A binder for this site on the excinuclease had to satisfy two kinds of chemistry within a short distance. Target loops presented a phenylalanine and an alanine, which invite nonpolar packing, right beside backbone groups that need hydrogen-bond partners once water is displaced. Asparagines and lysines lined the neighboring strand. All structures here were computer models of the complex, and all binding outcomes were predictions drawn from them, not measurements.

The target sequence was: MLLKQQLTIAVLCLGAMGAAQAADNVHNLDFKSAVERAVADGTLDGSVKFYLNGTKSGGKVIQPGIVTNKKTNGFGKSAENACDWVLRSALIQLQNAAKAKGANAVTNIVSYYKSNETKSTTTYECHKGTAVAGVALKGDIVKF

The starting minibinder, of 84 residues, was: NLLLLKLLILLLHFIYIFQQLQNDLKEAEEQIIDDAKENGGNSEADGGQSYEEQMKEFEEMRERIYKLFLKYMIKQTIIVIKNN

Predicted complex (target, then binder):
Amino acid sequence: MLLKQQLTIAVLCLGAMGAAQAADNVHNLDFKSAVERAVADGTLDGSVKFYLNGTKSGGKVIQPGIVTNKKTNGFGKSAENACDWVLRSALIQLQNAAKAKGANAVTNIVSYYKSNETKSTTTYECHKGTAVAGVALKGDIVKF
Amino acid sequence: NLLLLKLLILLLHFIYIFQQLQNDLKEAEEQIIDDAKENGGNSEADGGQSYEEQMKEFEEMRERIYKLFLKYMIKQTIIVIKNN
């Protein structure tokens, strides 16, 4: 087989792989354990509690529908590592926003990736590609 | 020539990974732009981070990813050469 023919076959195979490149790798990861790890290592100070949709009721809603959308380097990283990192980034932003408004909780948290709400009582949604990991969350800033 | 074939296969591998990097980065940038259009440029709904801050973080992340990919390409090429 001539080198030119091998190059032609290789290019055609790469073109076929390109058709699949828009597929997203969605990971549903445990939320409670990720928050606990972040508090345990000091990433979060524990002053703000985080509750997925349907797991905590009540309190005074200070600001409904706060959105955070974070992205991090995923190149050369496992989904678990990159997703844990980017979730921490999102939670820090929510913690700071809640503290700035005199609140102590974020409730009714849902996934908000590309503005699509996905509800879960146990997991968060992380989208990990070859280069980028992303987490988008929407929740209510609440004071109890 | 076996070495030349291995280097050609490696180049095709790099092209594939680079295409995936570009697609991820483009999607991430588009999301930031789309979020800004939805919020009218106001970042309060996204936890207080402005469009300008999000784009700055994105650009810094993009630069870091490209540097990591270049480093990966150099390392893999050296491994292939040393193993022949």

The binder met the target with two helices and the loop between them. Each variant was made from, and compared with, the best design so far, called the parent.

L21D on the binder sent predicted binding far below that of the parent. In the first helix, L21 had rested against target F75, T130 and A131. The aspartate still reached F75 and A131, but binder D24 lost its hydrogen bond to the backbone of target V132. A carboxylate is costly to strip of water, and these nonpolar neighbors probably offered nothing in return.

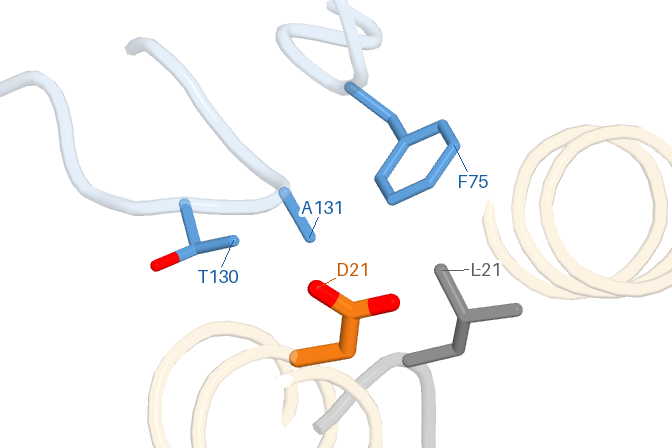
L21D is shown beside target F75, T130 and A131, with the old side chain gray, the new one orange and target residues blue. Dashes in these pictures mark polar contacts in a single prediction; some don't hold up in repeat predictions, and the text doesn't count them.

The G48L variant was predicted to bind less strongly than the parent. This loop glycine had only grazed target Q93, whereas leucine lay against target W85, R88, S89 and I92. The binder also shifted, and its D24 lost contact with target G129 and a hydrogen bond to the T130 backbone. The new packing apparently did not repay what the shift disturbed.

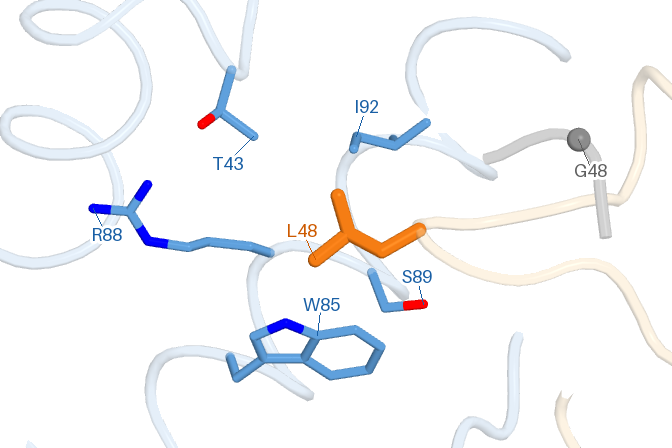
G48L is shown with target W85, R88, S89 and I92, with the old binder laid onto the new pose.

Following D24Y, the binder was expected to hold the target far less tightly. In the first helix, D24 had hydrogen-bonded to the backbone of target T130, A131 and V132, a task well suited to a compact carboxylate. The variant could not be placed on the target with confidence, so its contacts were unknown. A bulky ring plausibly could not reproduce that arrangement.

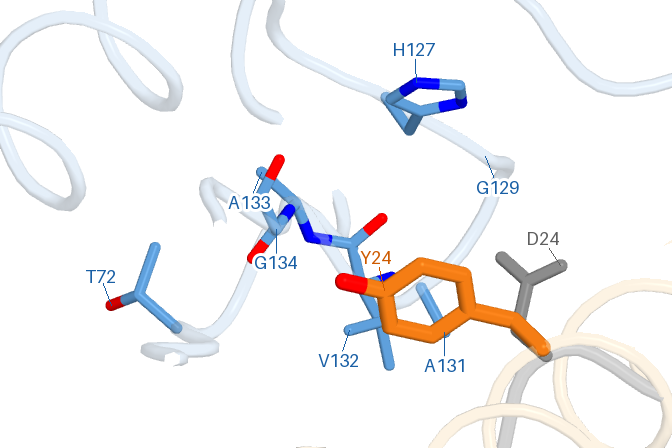
D24Y is shown laid onto the earlier design's pose, near target G129, A131 and V132.

For M61S with Y72I, the predicted call was a large reduction in binding. In the second helix, M61 had spanned target K71, T72, N73 and V132, while Y72 had leaned on target F75. In a shifted pose, the serine hydrogen-bonded to N73 and touched F75, and the isoleucine found no lasting partner. Lost packing was a likely cause, though the blame could not be divided between the replacements.

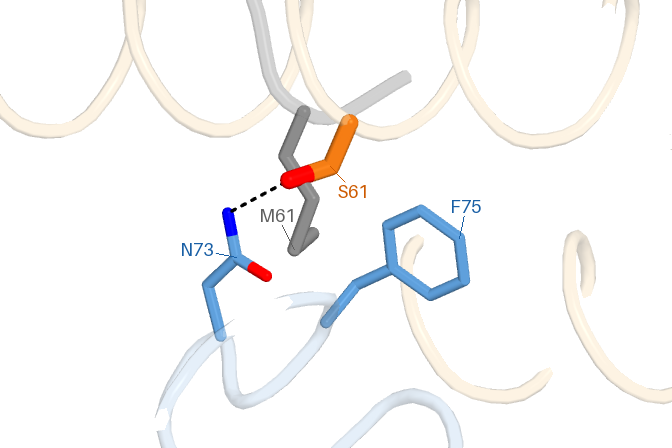
M61S is shown with target N73 and F75, with the old binder laid onto the new pose.

E27I with A45D registered essentially no change from the parent in modeled binding. Binder E27, in the first helix, had formed a salt bridge with target K114 while lying near the like charge of target D24. Isoleucine gave up both interactions. In the binder loop, A45 had shared a backbone hydrogen bond with target V67, which the aspartate merely brushed.

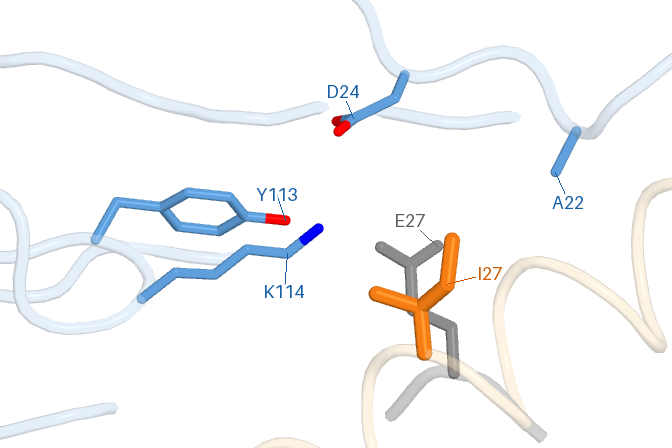
E27I is shown with target D24, Y113 and K114.

Q20V and L68E on the binder left predicted binding about level with the parent. Valine preserved the first helix's contact with target T130, suggesting that this contact did not need an amide. In the second helix, L68 had packed against target F75, whereas glutamate only skimmed N73 and F75. The pair was tolerated, although opposing effects could have canceled.

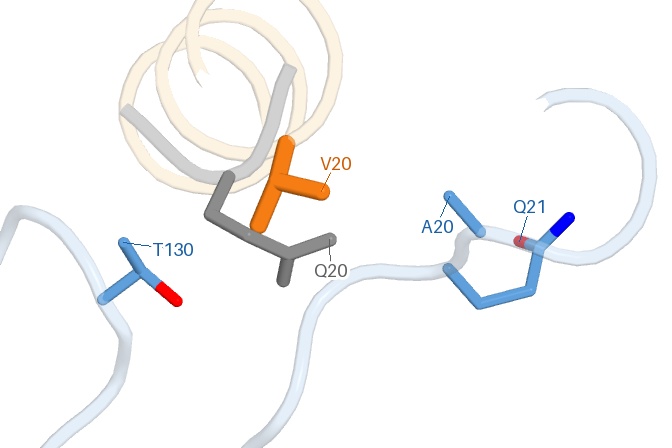
Q20V is shown with target A20, Q21 and T130.

The variant carrying E27I alone was predicted to bind about as strongly as the parent. Again the salt bridge to target K114 disappeared, leaving faint contact with target Y113 and K114. A salt bridge near solvent often contributes little, and relief of repulsion from target D24 may have offset its loss.

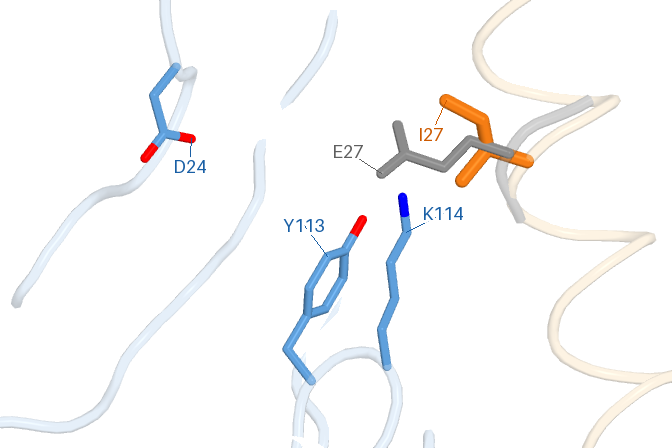
E27I is shown near target D24, Y113 and K114.

Following Y51F, the binder was expected to hold the target about as tightly as the parent did. Neither ring at this second-helix position made persistent contact with the target, so removing the hydroxyl presumably changed little at the interface.

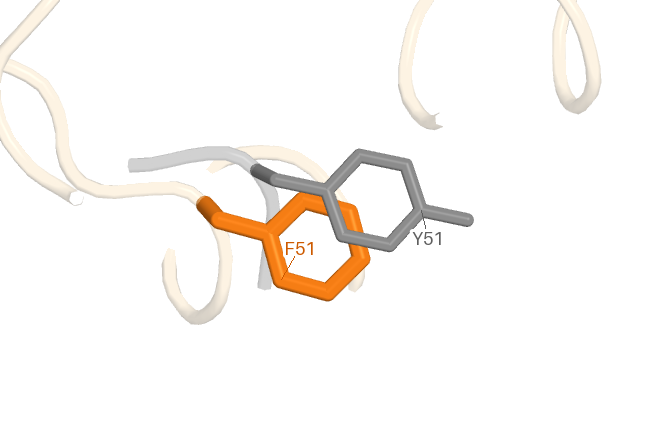
Y51F is shown with no target residue close enough to be drawn.

For L21Y, the prediction was a steep fall in binding. Of the leucine's partners on the target, F75, T130 and A131, tyrosine kept only A131, and the binder loop lost hydrogen bonds to target Q93 and V67. The ring was probably the wrong size or shape for this space. A larger side chain does not necessarily pack more extensively.

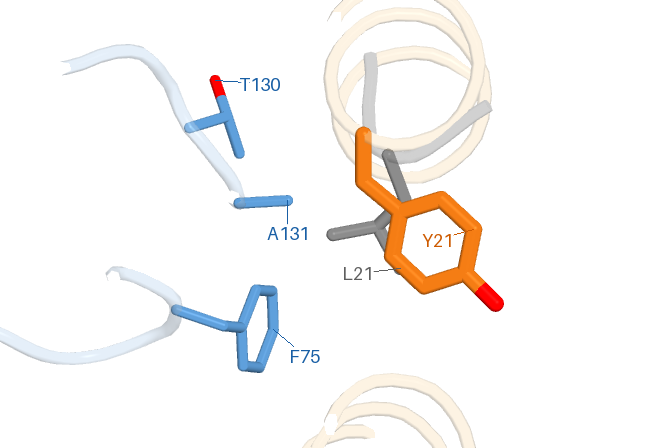
L21Y is shown with target F75, T130 and A131.

L68F marked a regression from the parent in computed binding. Aromatic rings can pack well together, but this phenylalanine scarcely reached target F75, against which the leucine had sat. Binder I17 gained contact with F75, while binder D46 lost a backbone hydrogen bond to target Q93. The rigid ring may have been hard to accommodate at this point on the helix.

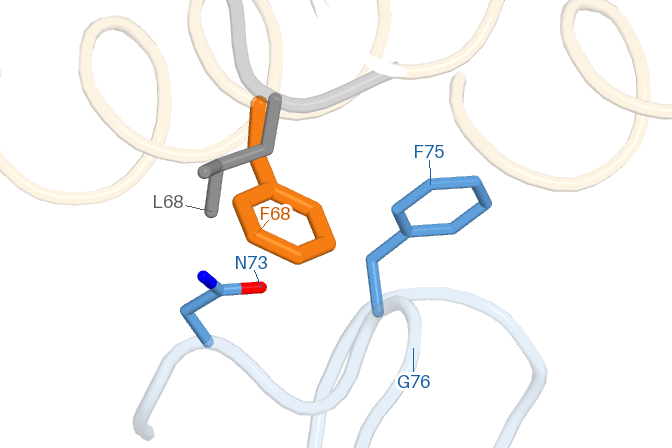
L68F is shown with target N73, F75 and G76.

L21I on the binder raised predicted binding, and this variant became the parent. Isoleucine retained target F75 and A131 but let go of T130, and the bond between binder D46 and target Q93 was lost. These contacts alone did not explain the gain. Taken with the aspartate and tyrosine results, it suggested a preference for a medium-sized aliphatic side chain, with isoleucine's branching perhaps fitting better.

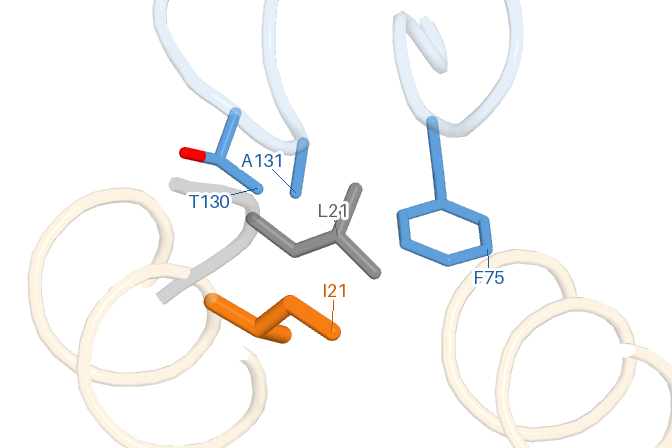
L21I is shown with target F75, T130 and A131.

The variant combining E27D and L68H was predicted to bind about as strongly as its new parent, and was not kept. The shorter aspartate maintained the salt bridge to target K114 and added a hydrogen bond to target Y113. Histidine exchanged the leucine's contact with target F75 for a hydrogen bond to target N73. Such bonds replace bonds to water, which may be why they brought no net benefit here.

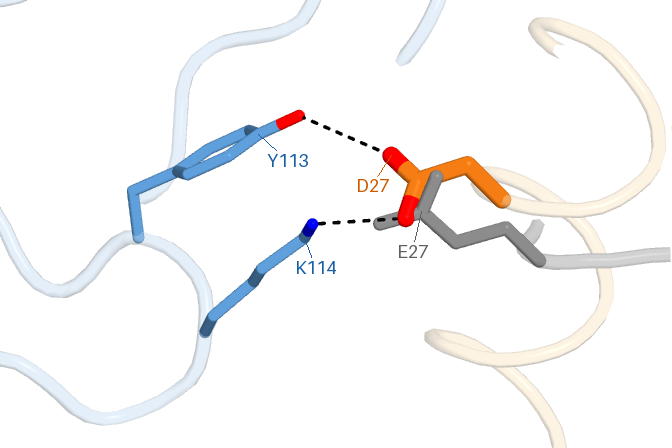
E27D is shown with target Y113 and K114.

Following R64S, the binder's expected grip on the target stayed about the same, so the parent stood. In the second helix, the long arginine had made only glancing contact with target N73, whereas serine hydrogen-bonded to it. That bond was apparently not enough by itself.

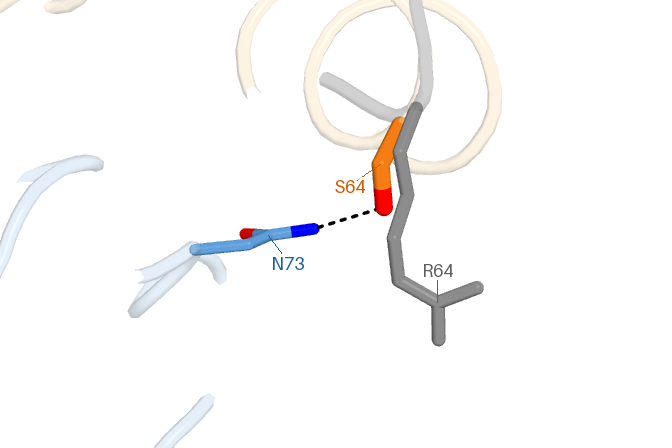
R64S is shown with target N73.

For R64S with L68D, the predicted call was enhanced binding, and both replacements passed into the parent. Where arginine had hardly met target N73, serine now nestled against it and formed hydrogen bonds, including through the backbone. The aspartate, a helical turn away, gave up the leucine's packing with target F75 and also bonded to N73. Since R64S alone had been neutral, L68D made the difference in this background, although it was never tried without the serine. The two short polar side chains may have held the asparagine's amide cooperatively.

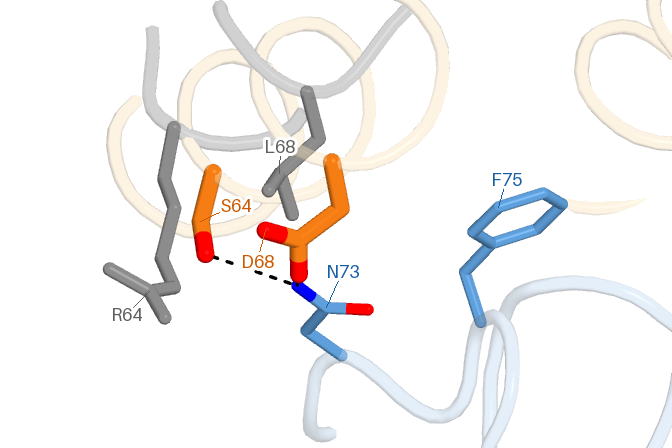
L68D and R64S are shown with target N73 and F75.

E38D with M61R was a step back from the parent in modeled binding. Binder E38, in the first helix, had hydrogen-bonded to target S115, but the shorter aspartate had no stable partner. Arginine retained only T72 from the methionine's contacts with target K71, T72, N73 and V132. Either loss could have mattered. As with serine earlier, a polar replacement at binder position 61 came with reduced packing, but neither had been tested alone.

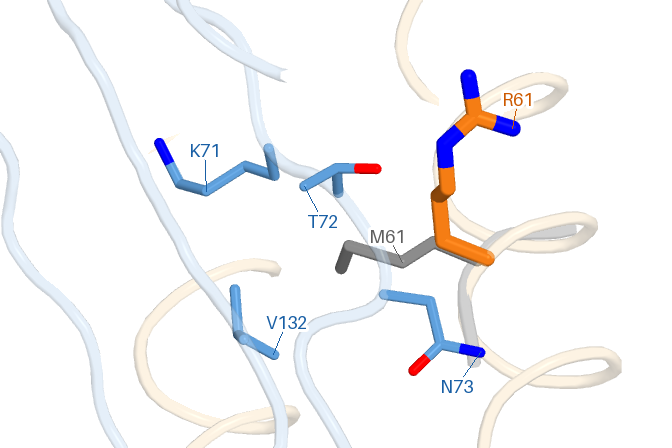
M61R is shown with target K71, T72, N73 and V132.

D35L and A45L on the binder left predicted binding roughly flat, and neither was kept. In the first helix, D35 had hydrogen-bonded to target N69, while leucine lay against target V67 and N69. In the loop, A45 had only grazed target Q63 in this parent, and its replacement made a backbone hydrogen bond with V67. Binder E38 also gained contact with target Y112. The gains and losses appeared to balance.

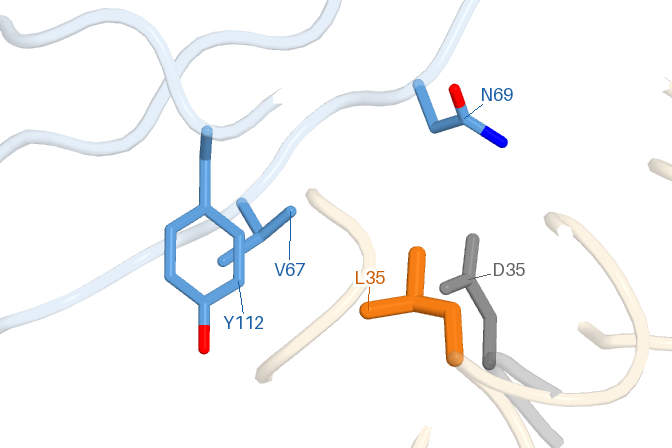
D35L is shown with target V67, N69 and Y112.

The best design overall carried L21I, R64S and L68D. It was predicted to bind far better than the start, and its interface was modeled with confidence.

Its sequence was: NLLLLKLLILLLHFIYIFQQIQNDLKEAEEQIIDDAKENGGNSEADGGQSYEEQMKEFEEMRESIYKDFLKYMIKQTIIVIKNN

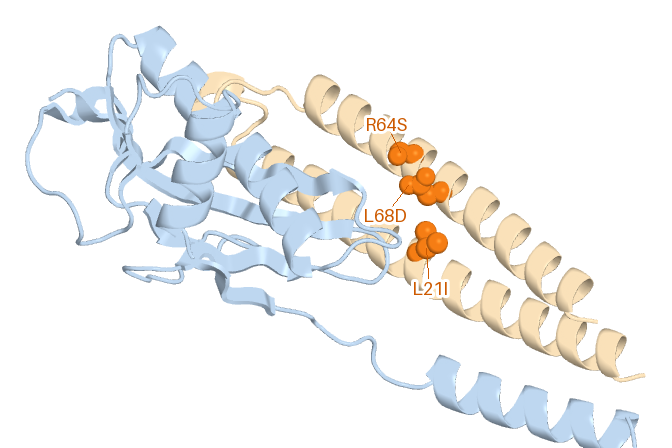
The whole final complex is shown with the target pale blue, the binder pale orange and the side chains that differ from the start as orange spheres.

The predictions favored a binder that matched each part of this mixed surface. They preferred a medium aliphatic side chain at binder position 21, with isoleucine the best of those tried, against target F75 and A131. They supported keeping aspartate at binder position 24 to engage the backbone from target T130 to V132, and pairing serine at 64 with aspartate at 68 around target N73. Binder M61, lying across the target strand, and Y72, beside target F75, also seemed worth keeping, as did E38, though that evidence came only from paired replacements.

Binder positions 27 and 51 tolerated the replacements tried, as did 20, 35 and 45 within their pairs. The predictions disfavored a carboxylate or an aromatic ring at 21, tyrosine at 24, phenylalanine at 68, and a leucine at loop position 48 that gained contacts while shifting the binder's pose.